The target is lactoylglutathione lyase from the Bacteroidota/Chlorobiota group.

Target sequence: METLFILYVKDQNSSSLMYEKLLRIKPHLHVPGMTEFMLNEKTKLGLMPESGIAKILSNKTKHPADGNGIPRAEVYLYVKDIQEYYERATELKLTEVSGVEKRSWGDVACYFADPDGHIITFASK

Starting nanobody (VHH), numbered sequentially along the chain: EVQLLESGGGEVQPGGSLRLSCAASGFTQRSRVMSWYRQAPGKQREWVSVIFDSGYISYAESVKGRFTISRDNAKNTLYLQMSSLRAEDTAVYYCVRRVQVEVDGTIIVVPYWGQGTLVTVKP

Folding the sequences together gives this model.
Amino acid sequence: METLFILYVKDQNSSSLMYEKLLRIKPHLHVPGMTEFMLNEKTKLGLMPESGIAKILSNKTKHPADGNGIPRAEVYLYVKDIQEYYERATELKLTEVSGVEKRSWGDVACYFADPDGHIITFASK
Amino acid sequence: EVQLLESGGGEVQPGGSLRLSCAASGFTQRSRVMSWYRQAPGKQREWVSVIFDSGYISYAESVKGRFTISRDNAKNTLYLQMSSLRAEDTAVYYCVRRVQVEVDGTIIVVPYWGQGTLVTVKP
């Protein structure tokens, strides 16, 4: 099974530049309507404009923009050096939701919100 | 108004030990992160160790097992205990605090850097 996990975003180009800097990964694909980052051989992170996906959803759901920063999911990334990701996230002025700490389930993790309110978590076992 | 003052640097033989201190003053807001960086002559500044306000601690691989970071919140002081020192540890060591500040109604996390203290490990 291969995975493309898609975040709906207000501004595809600004979010693409932000995630490129945050992850230090150049987009695998960057065309109008979709940006893709290869996280590994079987997993991609995608960015899709809210207006584009709204056409596909065709009023069968509320418009993605109606989420207005309310988090309903997170991207939980296991990384080698959490401190490096923490620093990059703060330099990019992402909102620190929770700092680096040992969590009750055993991971060390920190939580940031992107400009659309999507939660990006950097963790280590 | 805010100040970070490093001390404890000096000259030491290989295998020796030093304890660095960083006294902070003038901070009115809680530190989110306290860390040590170093810069050897002609090289880029590199991260050495970090302690987060949660108490979580991490070390650069090159110093792991030899250096210990600690803090005394009552004295507003950060420490770095260095042991088994090597020639490659020769550098200026910097204390860094990251604190929350409000800028035009927005709360961000920003770094403050000390002036540095020189550690020289003889060849």
């Amino acid at each position: 099974m291969e995975t493309l996990f898609i975040l709906y975003v207000k501004d595809q180009n600004s979010s693409s530049l932000m995630y490129e800097k945050l992850l230090r990964i150049k987009p695998h694909l960057h065309v109008p309507g979709m940006t893709e980052f290869m996280l590994n051989e079987k997993t991609k992170l995608g960015l899709m404009p809210e207006s584009g996906i709204a056409k596909i959803l065709s009023n069968k759901t509320k418009h993605p923009a109606d989420g207005n920063g309310i988090p309903r999911a997170e991207v939980y990334l296991y990384v080698k050096d959490i401190q490096e990701y923490y620093e990059r996230a703060t330099e990019l002025k992402l909102t620190e939701v929770s700092g680096v700490e040992k969590r009750s389930w055993g991971d060390v993790a920190c939580y940031f919100a992107d400009p659309d309110g999507h939660i990006i978590t950097f963790a280590s076992k | 108004e805010v100040q970070l003052l490093e001390s404890g640097g000096g000259e030491v033989q290989p295998g020796g030990s030093l304890r660095l201190s960083c006294a902070a003053s003038g901070f009115t807001q809680r530190s989110r992160v306290m860390s040590w960086y170093r810069q050897a002559p002609g090289k880029q500044r590199e991260w050495v160790s970090v302690i987060f306000d949660s108490g979580y601690i991490s070390y650069a691989e090159s110093v792991k097992g030899r250096f210990t970071i600690s803090r005394d919140n009552a004295k507003n002081t950060l420490y770095l205990q260095m042991s088994s020192l090597r020639a490659e540890d020769t550098a200026v060591y910097y204390c860094v605090r990251r604190v929350q500040v409000e800028v035009d109604g927005t709360i961000i996390v920003v770094p403050y850097w000390g002036q540095g203290t020189l550690v020289t490990v003889k060849p």

Every statement about binding rests on a predicted interface, so structures and outcomes alike are computed rather than measured.

The first step combines R32N in the binder's CDR1 with F52Y in CDR2, and predicted binding is essentially unchanged. The short, neutral N32 gives up the salt bridge that R32 makes with target E96. Y52 keeps the ring against target Y86 and V100 and adds a hydrogen bond to target Q83. The loss and the gain may cancel, or neither may matter much, and the starting design is retained.

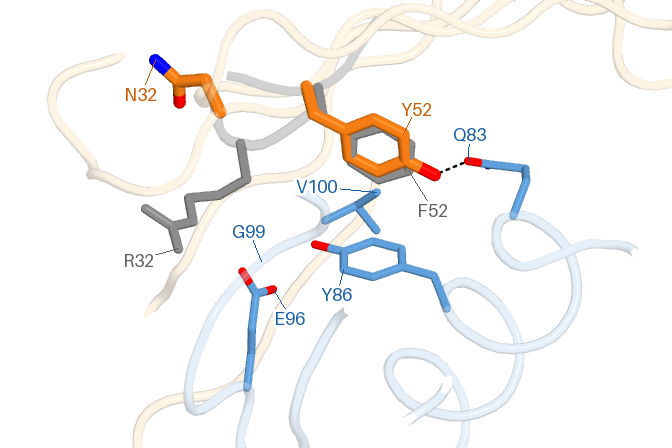
Binder mutations R32N and F52Y near target Q83, Y86, E96 and V100, with old side chains in gray, new ones in orange and target residues in blue. Dashes in these pictures mark polar contacts in a single prediction; some don't hold up in repeat predictions, and the text doesn't count them.

Pairing S54W in CDR2 with Q100E in CDR3 is predicted to destabilize the complex. Binder S54 hydrogen-bonds to the backbone of target V100 and rests against target E101, whereas binder Q100 has no lasting contact. Tryptophan may be too bulky for the serine's place, but the variant cannot be positioned reliably and neither mutation is tested alone. Both are dropped.

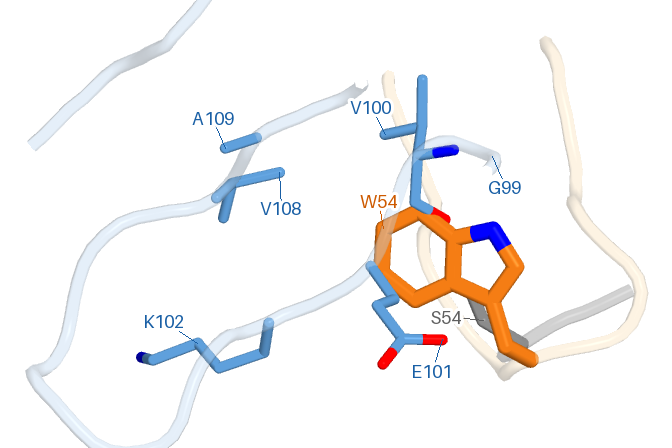
S54W laid onto the earlier design's pose, near target V100, E101 and V108.

With F52Y alone, the nanobody is predicted to bind more tightly, and this becomes the best design so far. Tyrosine preserves the aromatic packing against target Y86 and V100, while its hydroxyl offers a partner for the amide of target Q83. The resulting hydrogen bond is the likely source of the gain, which R32N appears to have offset in the first step.

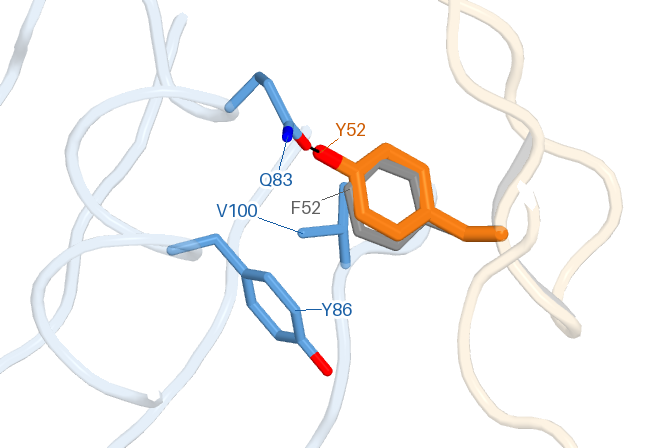
F52Y among target Q83, Y86 and V100.

On this new background, Y52L together with V109T in CDR3 greatly reduces predicted binding, and no dependable pose is obtained. Leucine has neither the ring nor the hydroxyl of binder Y52. Threonine resembles valine in shape but puts a polar group where binder V109 lies against target T90 and E96. Either change could be responsible, and neither is kept.

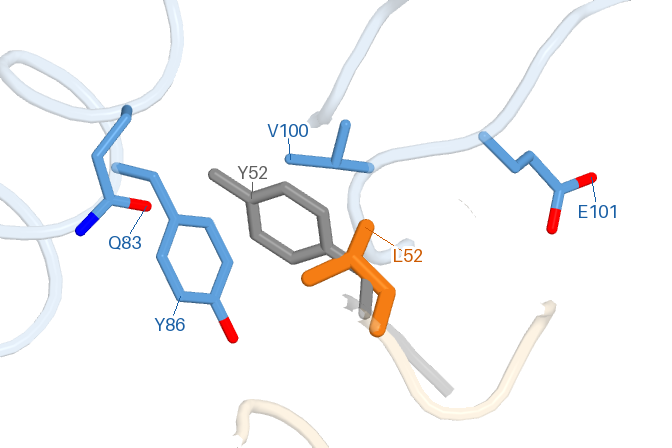
Y52L superimposed on the earlier design's pose, with target Q83, Y86 and V100.

The CDR3 mutation I107K is predicted to stabilize the complex and is carried forward. Binder I107 only grazes target T95 and E96, and K107 only grazes T95, so direct contacts do not explain the gain. One possibility is that a positive charge suits the neighbourhood of the acidic E96 better than a hydrophobic side chain with little to pack against.

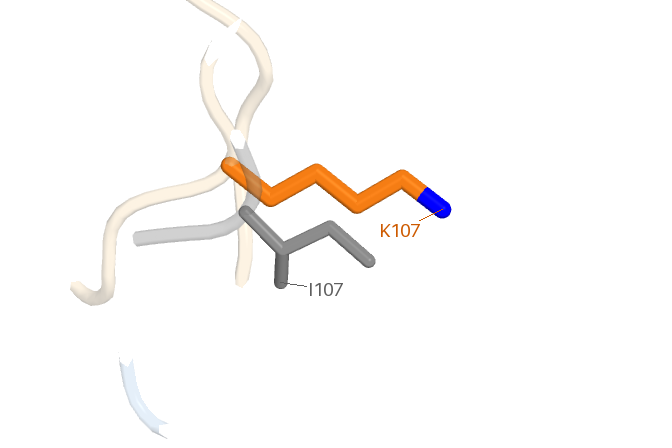
I107K on the binder, with no target residue close enough to be drawn.

Returning to phenylalanine through Y52F gives a design predicted to bind more weakly. The ring still lies against target Q83, Y86 and V100, but the hydrogen bond to Q83 is gone. In the binder's framework, Y37 also loses its hydrogen bond to Q83, and W47 its hydrogen bond and packing with target D81. The hydroxyl may therefore help seat the neighbouring framework, and Y52 stays.

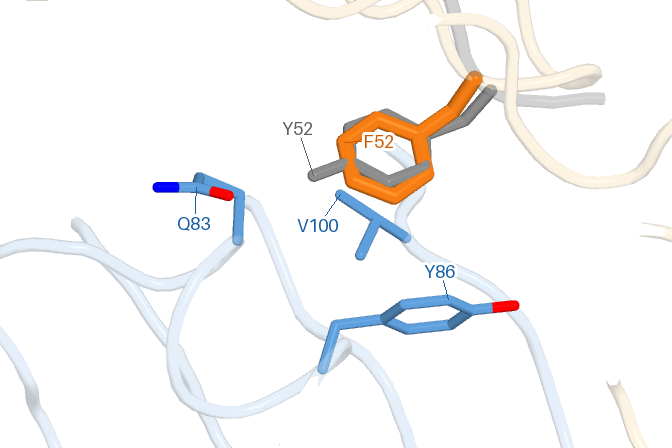
Y52F beside target Q83, Y86 and V100.

The next step introduces S54E and V109H, and predicted binding is sharply reduced. With no reliable pose, the explanation must come from the earlier contacts. Glutamate at binder position 54 would bring a negative charge close to target E101, and histidine at 109 would place a larger, polar ring against target T90 and E96. The two effects cannot be separated, and the pair is discarded.

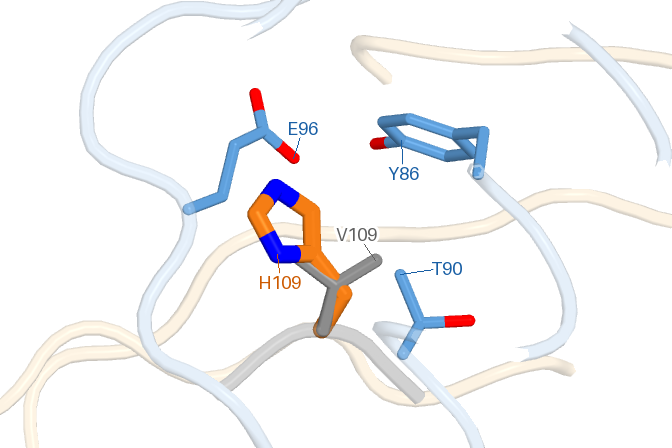
V109H laid onto the earlier design's pose, near target Y86, T90 and E96.

On its own, V109N is predicted to destabilize the complex severely. The asparagine forms hydrogen bonds to target Y86 and E96, and binder R98 now touches target T90. However, the valine's packing on T90 and E96 is lost, as are the links from binder Y37 to target Q83 and from binder W47 to target D81. New polar bonds seem a poor exchange for a compact nonpolar fit here, perhaps because the amide must shed water to make them. V109 is retained.

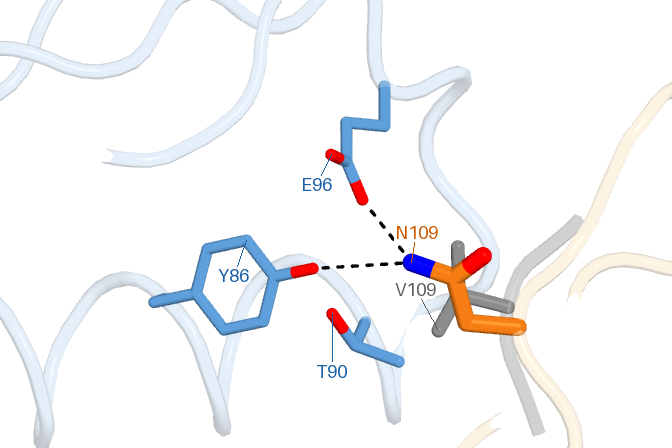
V109N with target Y86, T90 and E96.

With Y52M, the nanobody is predicted to bind far more weakly than the best design so far, and its placement becomes uncertain. Methionine is hydrophobic but flexible, and it can reproduce neither the flat face that tyrosine presents to target Y86 and V100 nor the hydroxyl that meets target Q83. This single mutation suggests that hydrophobicity alone is insufficient at position 52, and it is set aside.

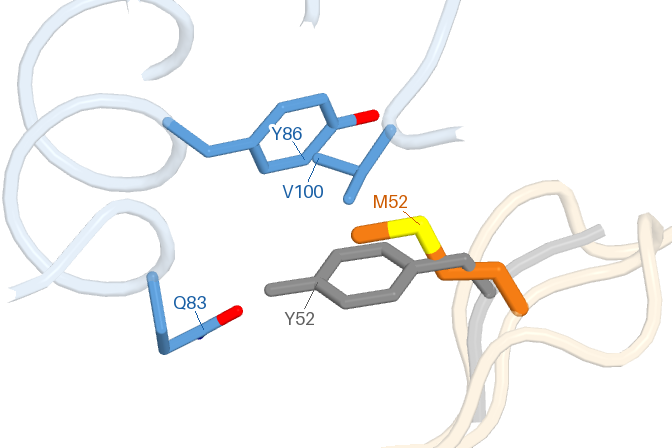
Y52M placed on the earlier design's pose, beside target Q83, Y86 and V100.

In CDR1, R32K leaves predicted binding about the same. Lysine forms the salt bridge to target E96 just as arginine does, which suggests that the positive charge matters more than the group carrying it. The best design so far keeps R32.

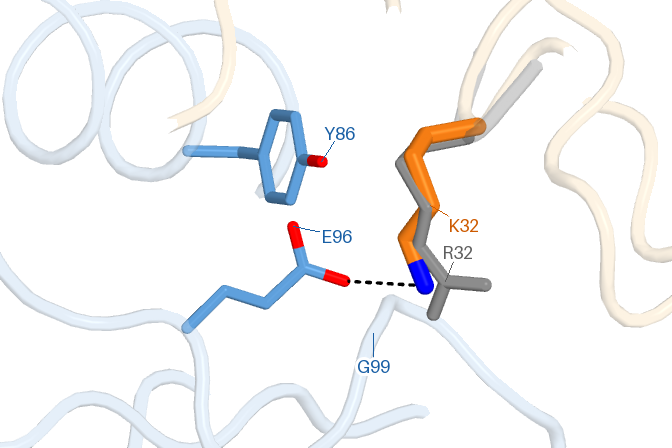
R32K near target Y86, E96 and G99.

When R32K is joined by T106R in CDR3, predicted binding is improved, and both mutations are carried forward. Binder K32 maintains the salt bridge to target E96. Where T106 only brushes target T95, the longer R106 hydrogen-bonds to T95 and to the backbone of target K93, and binder K107 gains a backbone-to-backbone hydrogen bond with E96. Since R32K alone is neutral, the gain probably comes from T106R securing this stretch of the loop.

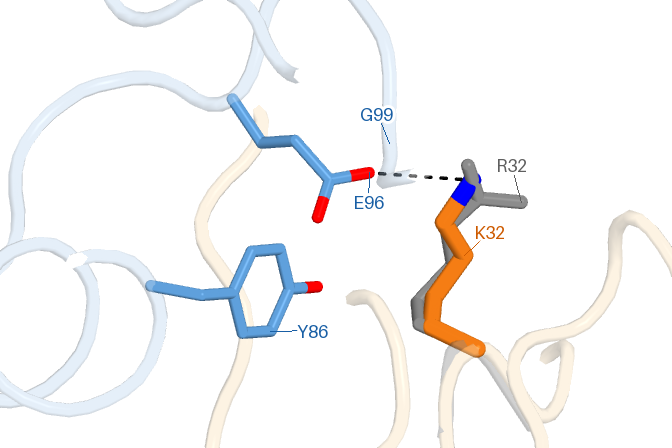
R32K, one of this step's two mutations, with target Y86, E96 and G99.

The CDR2 mutation V50R is predicted to destabilize the complex greatly and is not adopted. Binder V50 sits against target Q83, close to where binder W47 and Y52 also meet it. A long, charged side chain probably cannot fit in this crowded spot, although no trustworthy pose is available to confirm a clash.

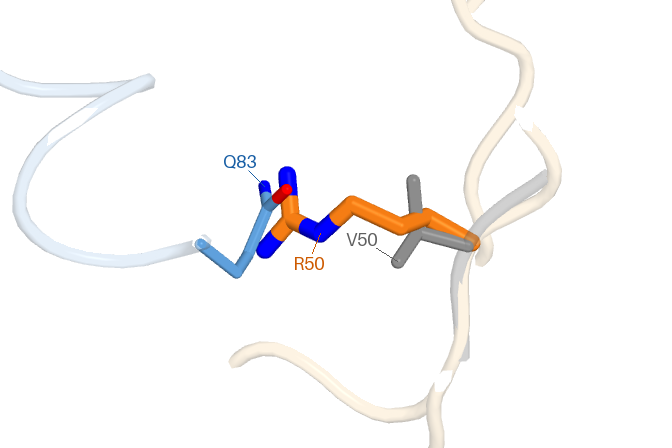
V50R laid onto the earlier design's pose, next to target Q83.

Making R106T and K107R together reduces predicted binding. Threonine gives up the hydrogen bonds to target K93 and T95, and binder R107 only skims target L94, T95 and E96, without the backbone bond to E96. An arginine one position along the loop thus appears to be no substitute for R106, and the design stays as it was.

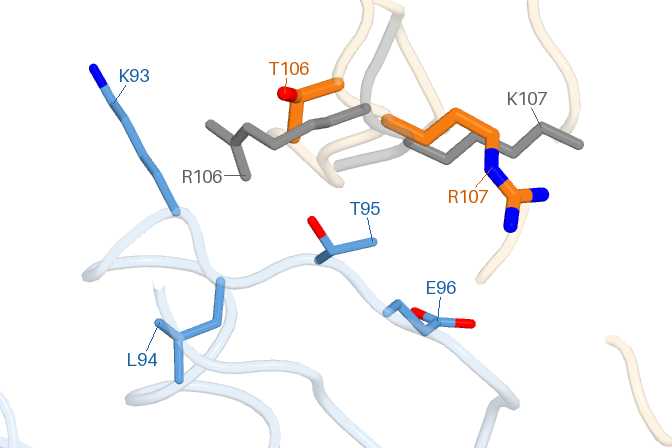
R106T and K107R along target K93, L94, T95 and E96.

A variant carrying Y52F and R106T is predicted to bind much more weakly and is rejected. Binder F52 packs in place but no longer hydrogen-bonds to target Q83, and T106 makes no stable contact. Binder K107 also loses its backbone bond to target E96, and binder Y37 its packing against target E87. The size of the drop is consistent with weakening two separate parts of the interface at once.

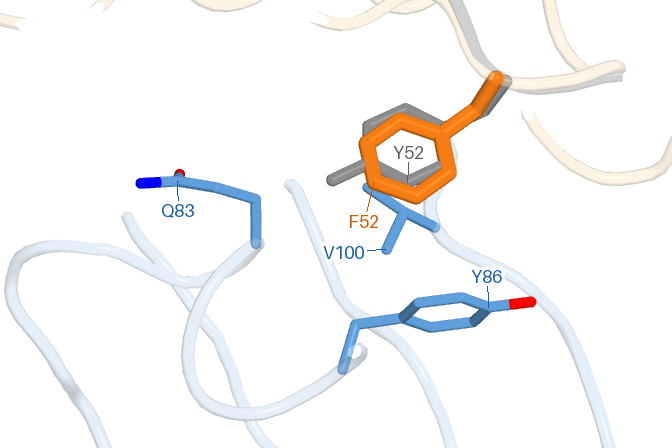
Y52F, one of this step's two mutations, with target Q83, Y86 and V100.

Predicted binding is reduced when K32R is combined with Y52F. Phenylalanine remains against target Y86 and V100 but loses touch with target Q83, and in this model binder R32 forms no salt bridge to target E96. Because arginine and lysine were interchangeable earlier, while Y52F alone was unfavorable, the missing hydroxyl is the likelier cause. Neither mutation is kept.

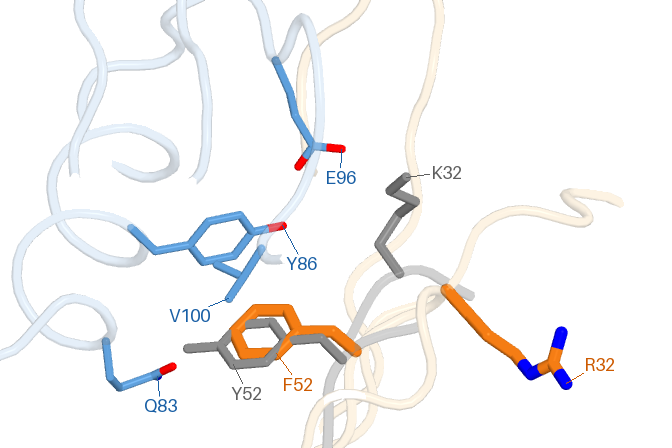
K32R and Y52F near target Q83, Y86, E96 and V100.

Within CDR2, Y52L and S54R together are predicted to destabilize the complex strongly, leaving no credible pose. Leucine removes the ring and hydroxyl that engage target Q83, Y86 and V100. Arginine might complement target E101 in charge, but it is much larger than the serine that bonds to the backbone of target V100. Their separate contributions are unknown, and both are dropped.

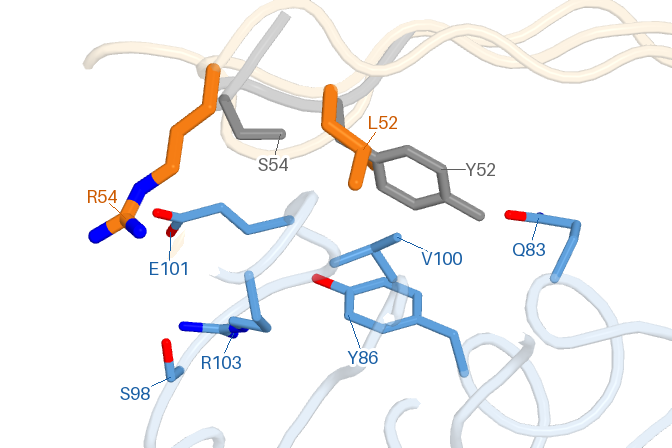
Y52L and S54R superimposed on the earlier design's pose, with target Q83, Y86, V100 and E101.

The CDR3 pair K107R and I108L makes no appreciable difference to predicted binding. Binder R107 keeps the positive charge and the bond to target E96, which runs through the backbone, and L108 rests on target K93 as I108 does. Binder V50 loses its contact with target Q83 at no evident net cost. The best design so far retains K107 and I108.

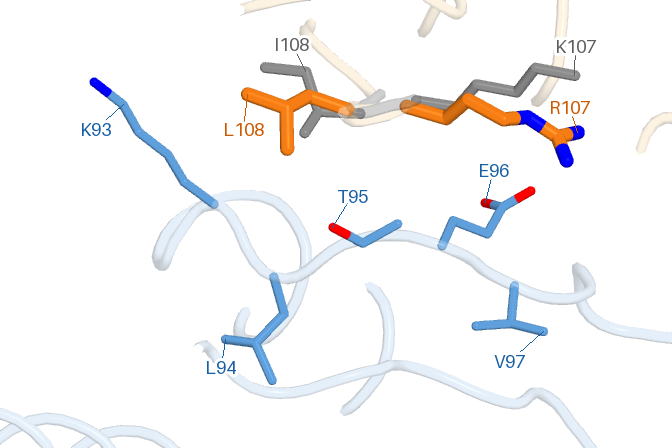
K107R and I108L alongside target K93 to V97.

After R98S in CDR3, predicted binding is about unchanged. Serine loses the salt bridge to target E87 and makes no lasting contact in its place, so the contacts alone do not account for the result. The ion pair may contribute little once the cost of removing water from both charges is paid. R98 remains in the design.

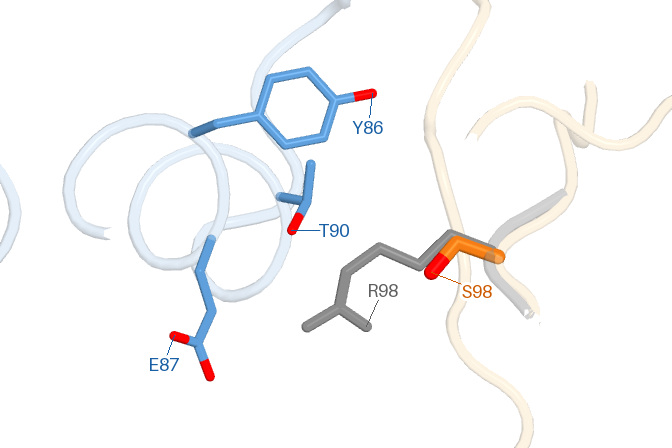
R98S near target Y86, E87 and T90.

The best design overall carries R32K, F52Y, T106R and I107K. It is predicted to bind far more tightly than the starting nanobody, and its interface is modelled with confidence.

Final sequence: EVQLLESGGGEVQPGGSLRLSCAASGFTQRSKVMSWYRQAPGKQREWVSVIYDSGYISYAESVKGRFTISRDNAKNTLYLQMSSLRAEDTAVYYCVRRVQVEVDGRKIVVPYWGQGTLVTVKP

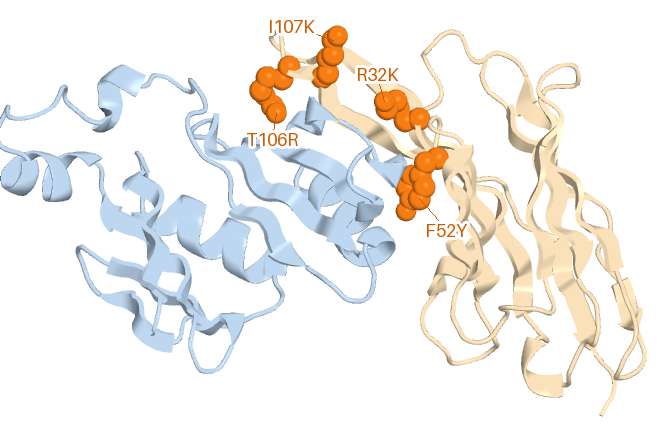
The whole final complex, with the target in pale blue, the binder in pale orange and the side chains that differ from the start as orange spheres.

The predictions favor a binder that covers the target helix bearing Q83, Y86, E87 and T90 while also holding the adjoining stretch from K93 to E101. The clearest preferences are for tyrosine at binder position 52, which combines packing on target Y86 and V100 with a hydrogen bond to Q83, and for compact, nonpolar valines at binder positions 50 and 109. Binder V33, Y37, W47 and Y56 complete this surface, although their importance is untested. Binder S54 supplies a small polar partner for the backbone of target V100 and is best left in place, with the caveat that it is never mutated alone.

Around target K93 to E96, the predictions favor basic binder residues: lysine or arginine at 32 to pair with E96, arginine at 106 to reach T95 and the K93 backbone, and lysine over isoleucine at 107. Conservative changes at binder positions 107 and 108 are tolerated, and the salt bridge from binder R98 appears dispensable. The changes to avoid, on these predictions, are removing the hydroxyl or ring at 52, placing a long charged side chain at 50, giving up the arginine at 106, and trading the packing at 109 for polar contacts.